A glycine, the one residue with no side chain, sits where a strand gives way to a loop on our target, a SnoaL-like domain-containing protein. The site also takes in helices rich in charged residues, and the binder is a 73-residue miniprotein. Every structure and outcome here is computed, and none is measured.

Target sequence: MDDIIASLLTRNLLEVFGERDPARRRRAIADLFAGDVVFADPHGRATGHAALDRQVEALLARAPGWSFRVAGPVQAVQEAGRLAWGFGPPGEAPRVTGLDVILVREGKIAALYTFLDPATDPAAGADARRIGQASPRPPSPRQERARGSIA

Starting binder: MPFREENLVKTKVTRDPEGRKVFYKFYRVENVDGRPYYLVQTFPANPDDPDKPSPDLTLERISEAEFRRRVAQ

Each round is compared with the working design, the best one so far.

## Round 1: N7R, R35E, E60G

Problem: What happens when the binder takes N7R in a loop, R35E in its third strand and E60G in its fourth?

Solution: The result is a predicted loss. Neither version can be placed reliably on the target, so contacts offer no explanation. The starting binder remains the working design.

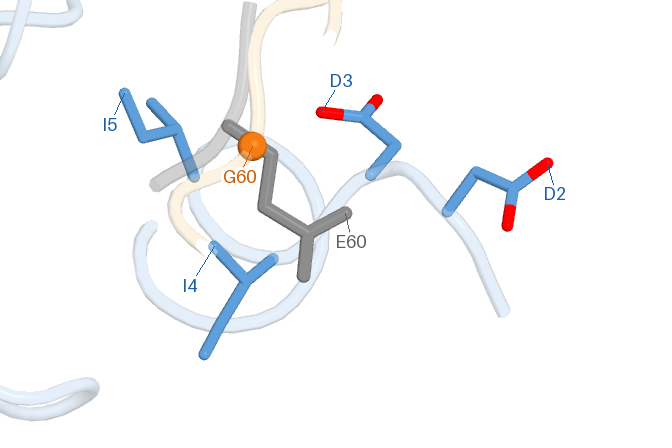
E60G near target D2, D3, I4 and I5, with the old binder laid onto the new pose, the old side chain gray, the new residue orange and the target blue. These views use one predicted model apiece and draw its polar contacts as dashes; the description keeps to bonds found in a majority of the models.

## Round 2: L57F

Problem: L57F replaces a branched side chain with an aromatic ring in the fourth strand. What would you expect?

Solution: We get a large predicted gain and keep the change. The binder now has a credible pose, in which F57 makes a backbone hydrogen bond with target G72 and rests against G72 and P73. A flat ring plausibly suits this spot because glycine leaves room and proline offers a nonpolar surface.

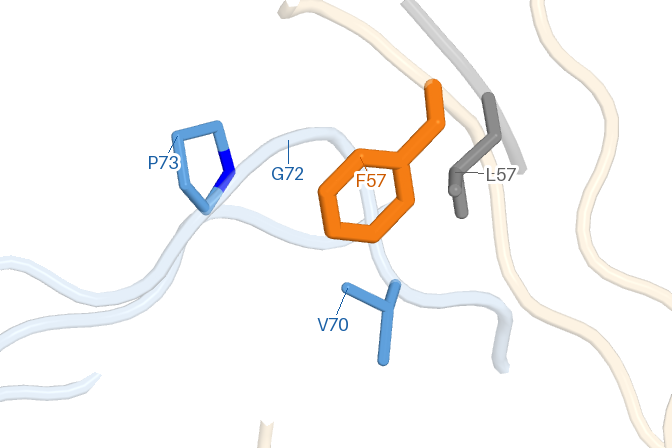
L57F beside target V70, G72 and P73.

## Round 3: T58V

Problem: Next door, T58V trades a hydroxyl for a methyl group. Does that matter?

Solution: It brings a predicted gain and joins the working design. T58 only grazes target V70, whereas V58 leans on target R69, perhaps because valine suits the hydrocarbon stretch of arginine. Elsewhere, the backbone of binder M1 gains a hydrogen bond to target S7, and binder E60 eases away from R69.

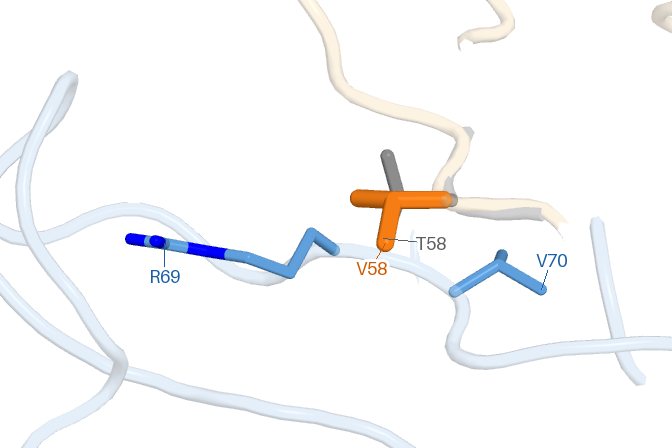
T58V with target R69 and V70.

## Round 4: F57L

Problem: With valine in place, how does the reversal F57L fare?

Solution: It suffers a large predicted loss. In the working design, F57 lies against target V70, G72 and P73 and bonds to the G72 backbone. With leucine there is no dependable pose, so V58 cannot make up for the ring, and F57 stays.

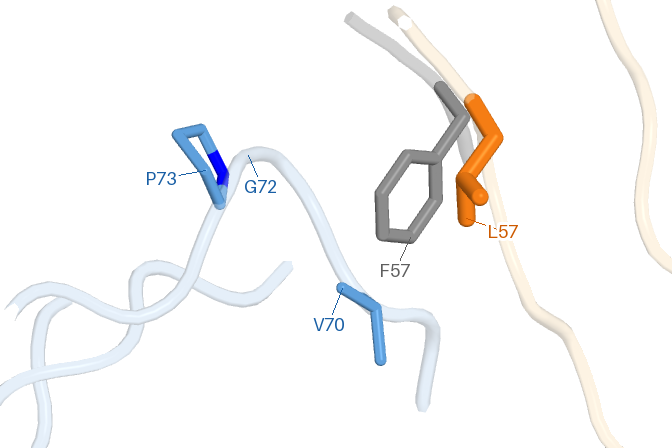
F57L near target V70, G72 and P73.

## Round 5: V32A

Problem: V32A shortens a side chain in a binder loop. What follows?

Solution: The prediction is essentially unchanged, and we retain valine. V32 touches target R24, R27 and A28, while alanine has no lasting contact. Binder D33 also stops resting on R24, and binder E60 settles against target R69. Either the valine contacts contribute little or the shift compensates for them.

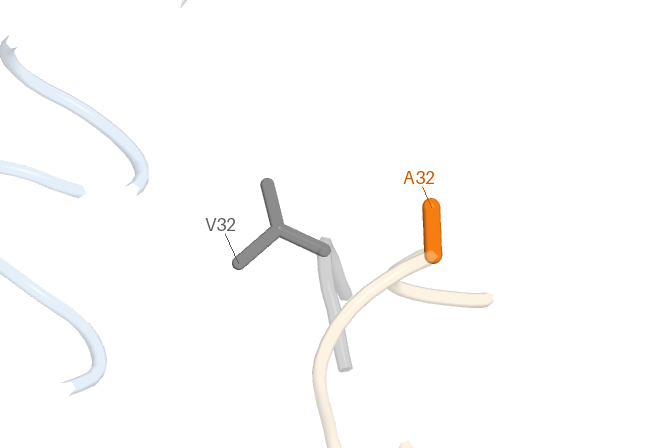
V32A, with the old binder laid onto the new pose and no target residue near enough to draw.

## Round 6: F57T

Problem: What does F57T, a small polar residue in the fourth strand, do?

Solution: The predicted loss is large. Threonine preserves the backbone bond to target G72 but gives up the ring's contact with V70, G72 and P73. Other contacts shift too, bringing binder R35 near the like charge of target R27. The backbone bond alone appears insufficient.

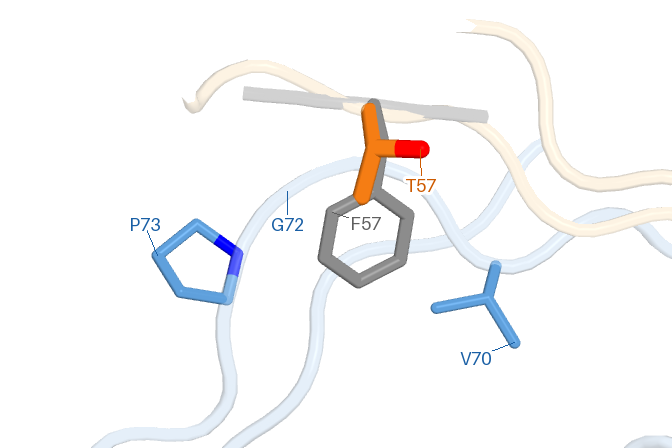
F57T alongside target V70, G72 and P73.

## Round 7: R35L, L59V, E60K

Problem: In the binder's strands, R35L removes a charge, L59V shortens a side chain and E60K reverses a charge. What is the net effect?

Solution: Together they give a large predicted loss. Locally, little looks amiss: L35 escapes the repulsion between R35 and target R24, V59 keeps leucine's backbone bond and contact with target V70, and K60 sits closer to target R69. However, binder R61 loses its salt bridge to target E19, and binder V32 leaves target R24 and R27. We cannot blame any one change, and none is kept.

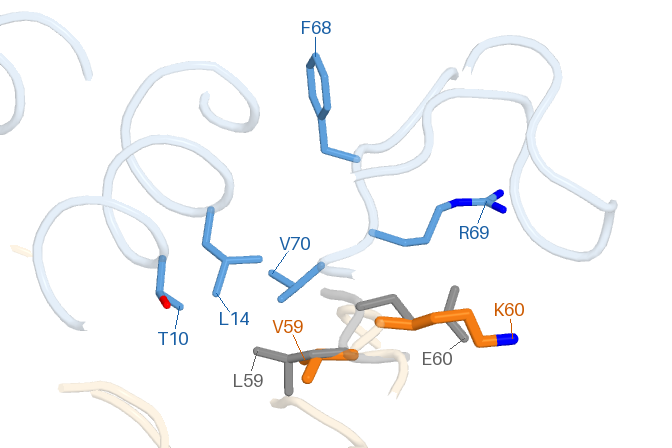
L59V and E60K among target T10, L14, F68, R69 and V70.

## Round 8: F57Q

Problem: F57Q puts a long, flexible amide in the fourth strand. How does it compare?

Solution: A large predicted loss follows. The ring's fit over target V70, G72 and P73 gives way to an uncertain pose. Glutamine has reach, but presumably lacks the broad nonpolar face this patch favors.

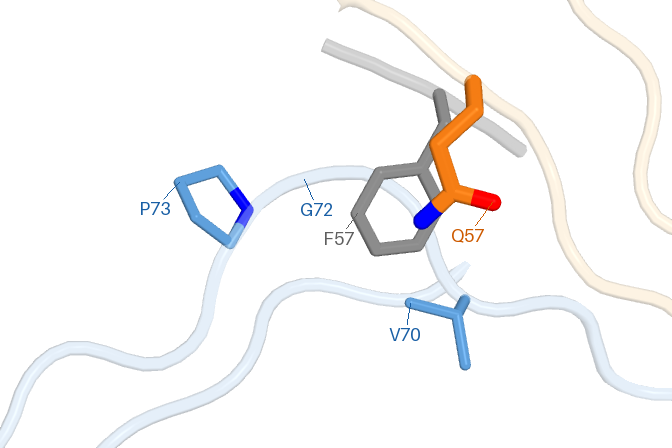
F57Q with target V70, G72 and P73.

## Round 9: Y37F

Problem: Y37F removes a hydroxyl from the third strand. What is that group worth?

Solution: Its removal causes a large predicted loss. Y37 rests on target L14 and E15 and hydrogen-bonds to E15, while phenylalanine merely brushes E15. Binder M1, F3 and V32 lose contacts as well. The hydroxyl, a good partner for a carboxylate, probably holds the ring against the target helix.

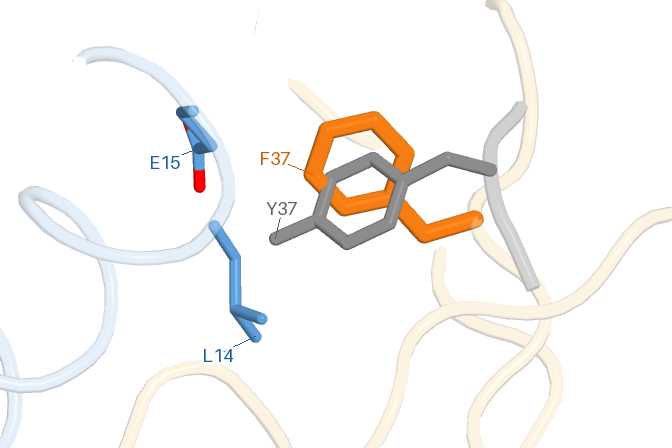
Y37F beside target L14 and E15.

## Round 10: R61H

Problem: R61H places a shorter, mostly neutral residue in the fourth strand. Which way does the design move?

Solution: It takes a large predicted loss. R61, though near the like charge of target R24, forms a salt bridge with target E19 and a hydrogen bond to the backbone of target L14. The histidine variant has no trustworthy pose, possibly for want of arginine's reach or charge.

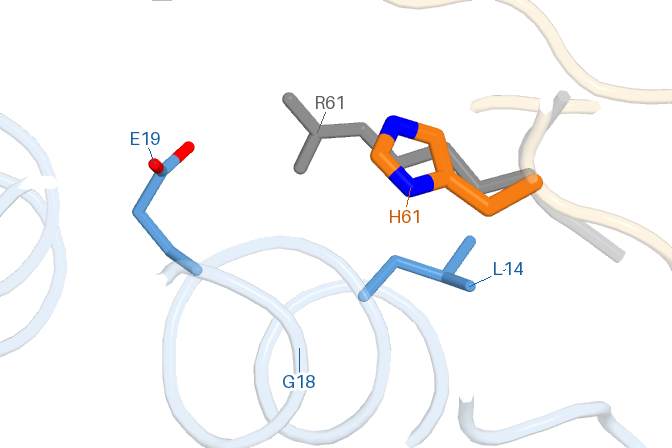
R61H near target L14, G18 and E19, with the variant laid onto the earlier design's pose.

## Round 11: P2R, R4Y, L59M

Problem: Suppose we combine P2R and R4Y in the N-terminal loop with L59M in the fourth strand. What then?

Solution: The prediction holds about level, so the working design stands. P2's contacts with target T10 and R11 vanish, as does R4's salt bridge with target D3, and neither replacement finds a steady partner. M59 preserves leucine's backbone bond and contact with target V70. Those loop contacts may be dispensable, although the changes could offset each other.

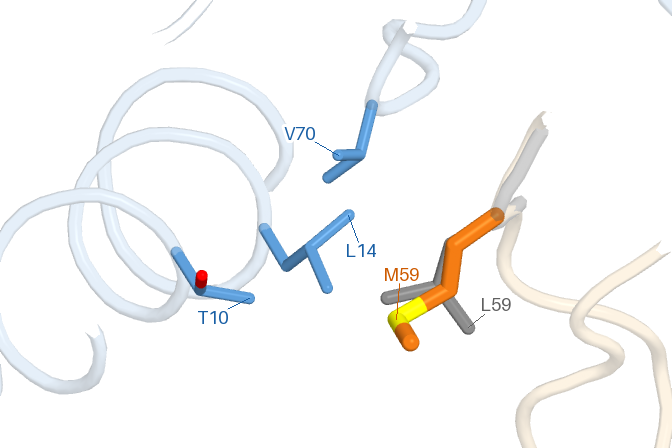
L59M with target T10, L14 and V70.

## Round 12: E60I

Problem: E60I swaps an acid for a branched hydrocarbon in the fourth strand. Does it help or hurt?

Solution: This is a predicted loss. E60 only skims target F68 and R69, whereas isoleucine presses against R69, so the contacts do not explain the result. Glutamate may offer a longer-range attraction to that arginine, and it stays.

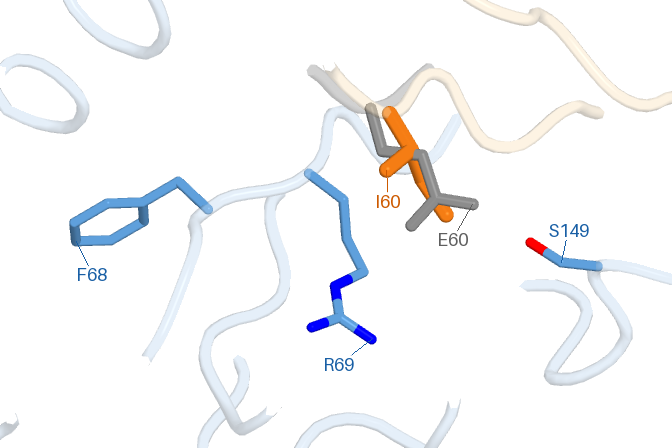
E60I near target F68, R69 and S149.

## Round 13: M1N

Problem: At the tip of the binder's N-terminal loop, what comes of the polar change M1N?

Solution: We see a large predicted loss. Asparagine keeps the backbone hydrogen bond to target S7 and adds a bond to target D3, but methionine's snug contact with S7 disappears, and binder V32 slips off target R24. The extra bond may not repay the cost of taking polar groups out of water.

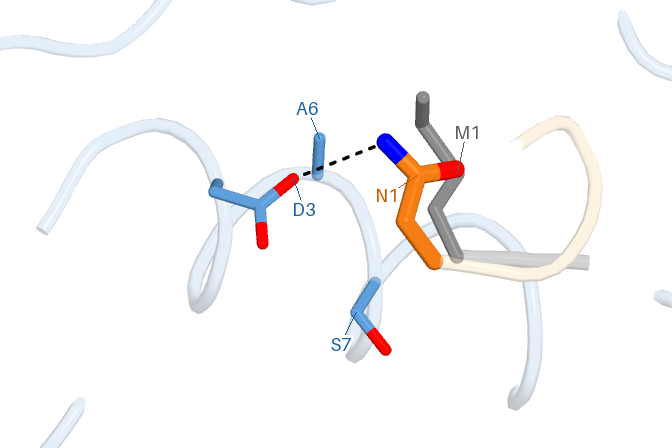
M1N beside target D3, A6 and S7.

## Round 14: P2I, D56N, F57Y

Problem: The loop changes P2I and D56N arrive with F57Y in the fourth strand. What is your guess?

Solution: The trio yields a predicted gain and becomes the working design. Like proline, I2 meets target T10 and R11, and like aspartate, N56 hardly reaches target G72 and P73. Y57 still bonds to the G72 backbone and covers G72 and P73, though no longer V70.

Binder M1 gains contact with target D3, and binder V32 a backbone hydrogen bond to target R27. Meanwhile, M1 loses its bond to target S7, binder F3 leaves T10, and binder R61 loses its salt bridge to target E19. The contacts reveal no clear cause, and no single change can take the credit.

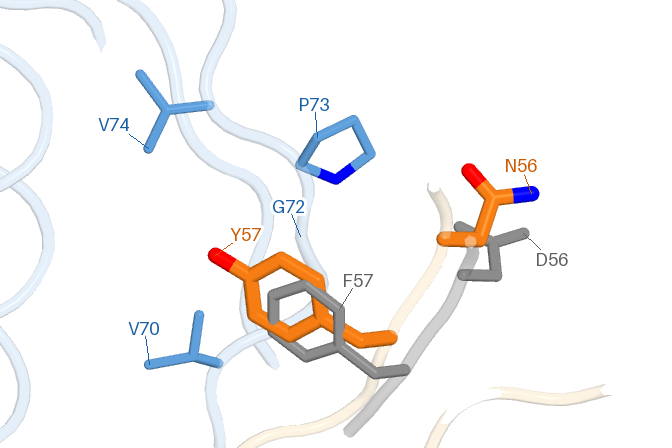
F57Y and D56N with target V70, G72, P73 and V74.

## Round 15: Y37D

Problem: Y37D exchanges a third-strand ring for a short acid. How does the design respond?

Solution: The outcome is a large predicted loss. Tyrosine's contacts with target L14 and E15 are replaced by no convincing pose. Aspartate probably cannot cover L14 and would bring a negative charge toward E15.

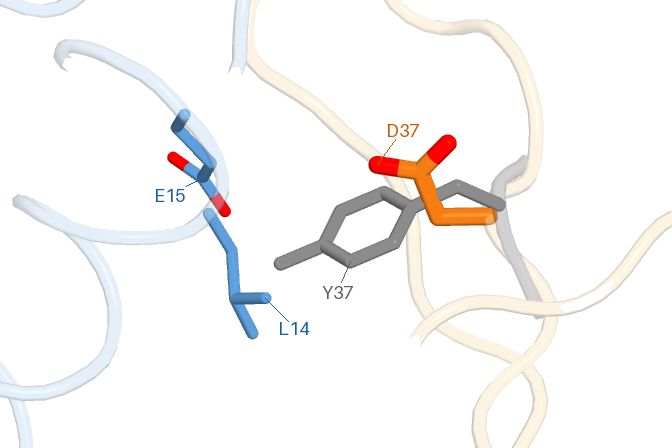
Y37D near target L14 and E15, with the variant laid onto the earlier design's pose.

## Round 16: Y57I

Problem: Y57I installs a hydrophobic residue common in strands. Where does that leave us?

Solution: It leaves us with a large predicted loss, so tyrosine stays. Y57 bonds to target G72 and lies over G72 and P73, but the isoleucine variant cannot be positioned with confidence. As with leucine, being hydrophobic seems insufficient without a flat ring.

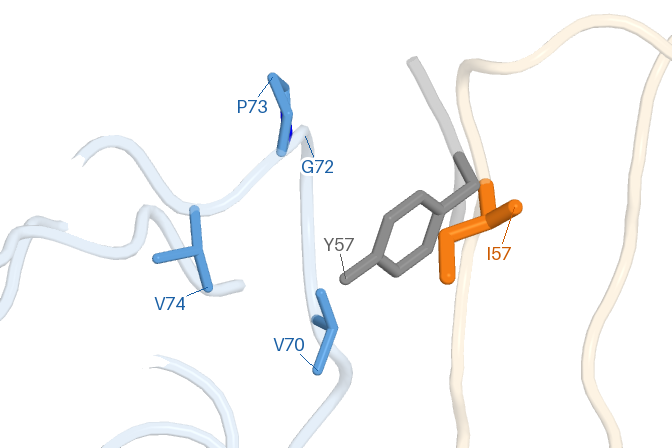
Y57I alongside target V70, G72, P73 and V74.

## What the target wants

The best design comes from round 14 and differs from the start by P2I, D56N, L57Y and T58V. It represents a large predicted gain, with a confidently modelled interface.

Final binder: MIFREENLVKTKVTRDPEGRKVFYKFYRVENVDGRPYYLVQTFPANPDDPDKPSPNYVLERISEAEFRRRVAQ

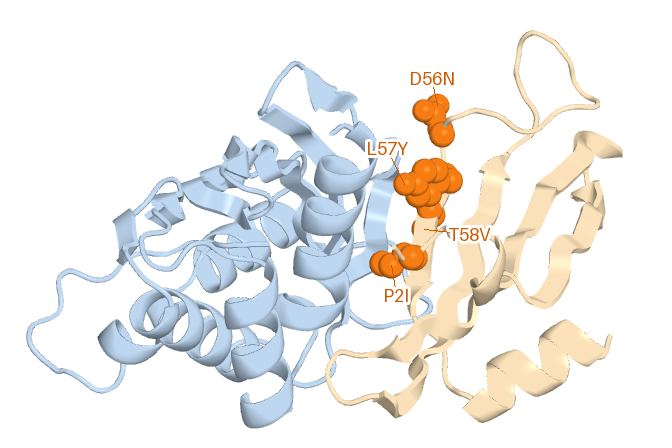
The whole final complex, with the target pale blue, the binder pale orange and the side chains that differ from the start as orange spheres.

The predictions favor a binder strand that pairs with the target's, through backbone bonds from position 57 to G72 and from position 59 to V70. Position 57 wants an aromatic ring, phenylalanine or tyrosine, and position 58 prefers valine to threonine against target R69. Leucine serves at 59, where methionine appears tolerable in combination with other changes.

Along the target's helices, the predictions favor tyrosine at binder position 37, with its ring on L14 and its hydroxyl toward E15, and methionine at position 1, against D3, I4 and S7. Arginine is preferred to histidine at 61, although its salt bridge is absent from the best design. Binder positions 2, 4 and 32 seem more forgiving.

The predictions argue against nonaromatic residues at 57, removing the hydroxyl or adding an acid at 37, asparagine at 1 and isoleucine at 60, even though the last two each make a new contact.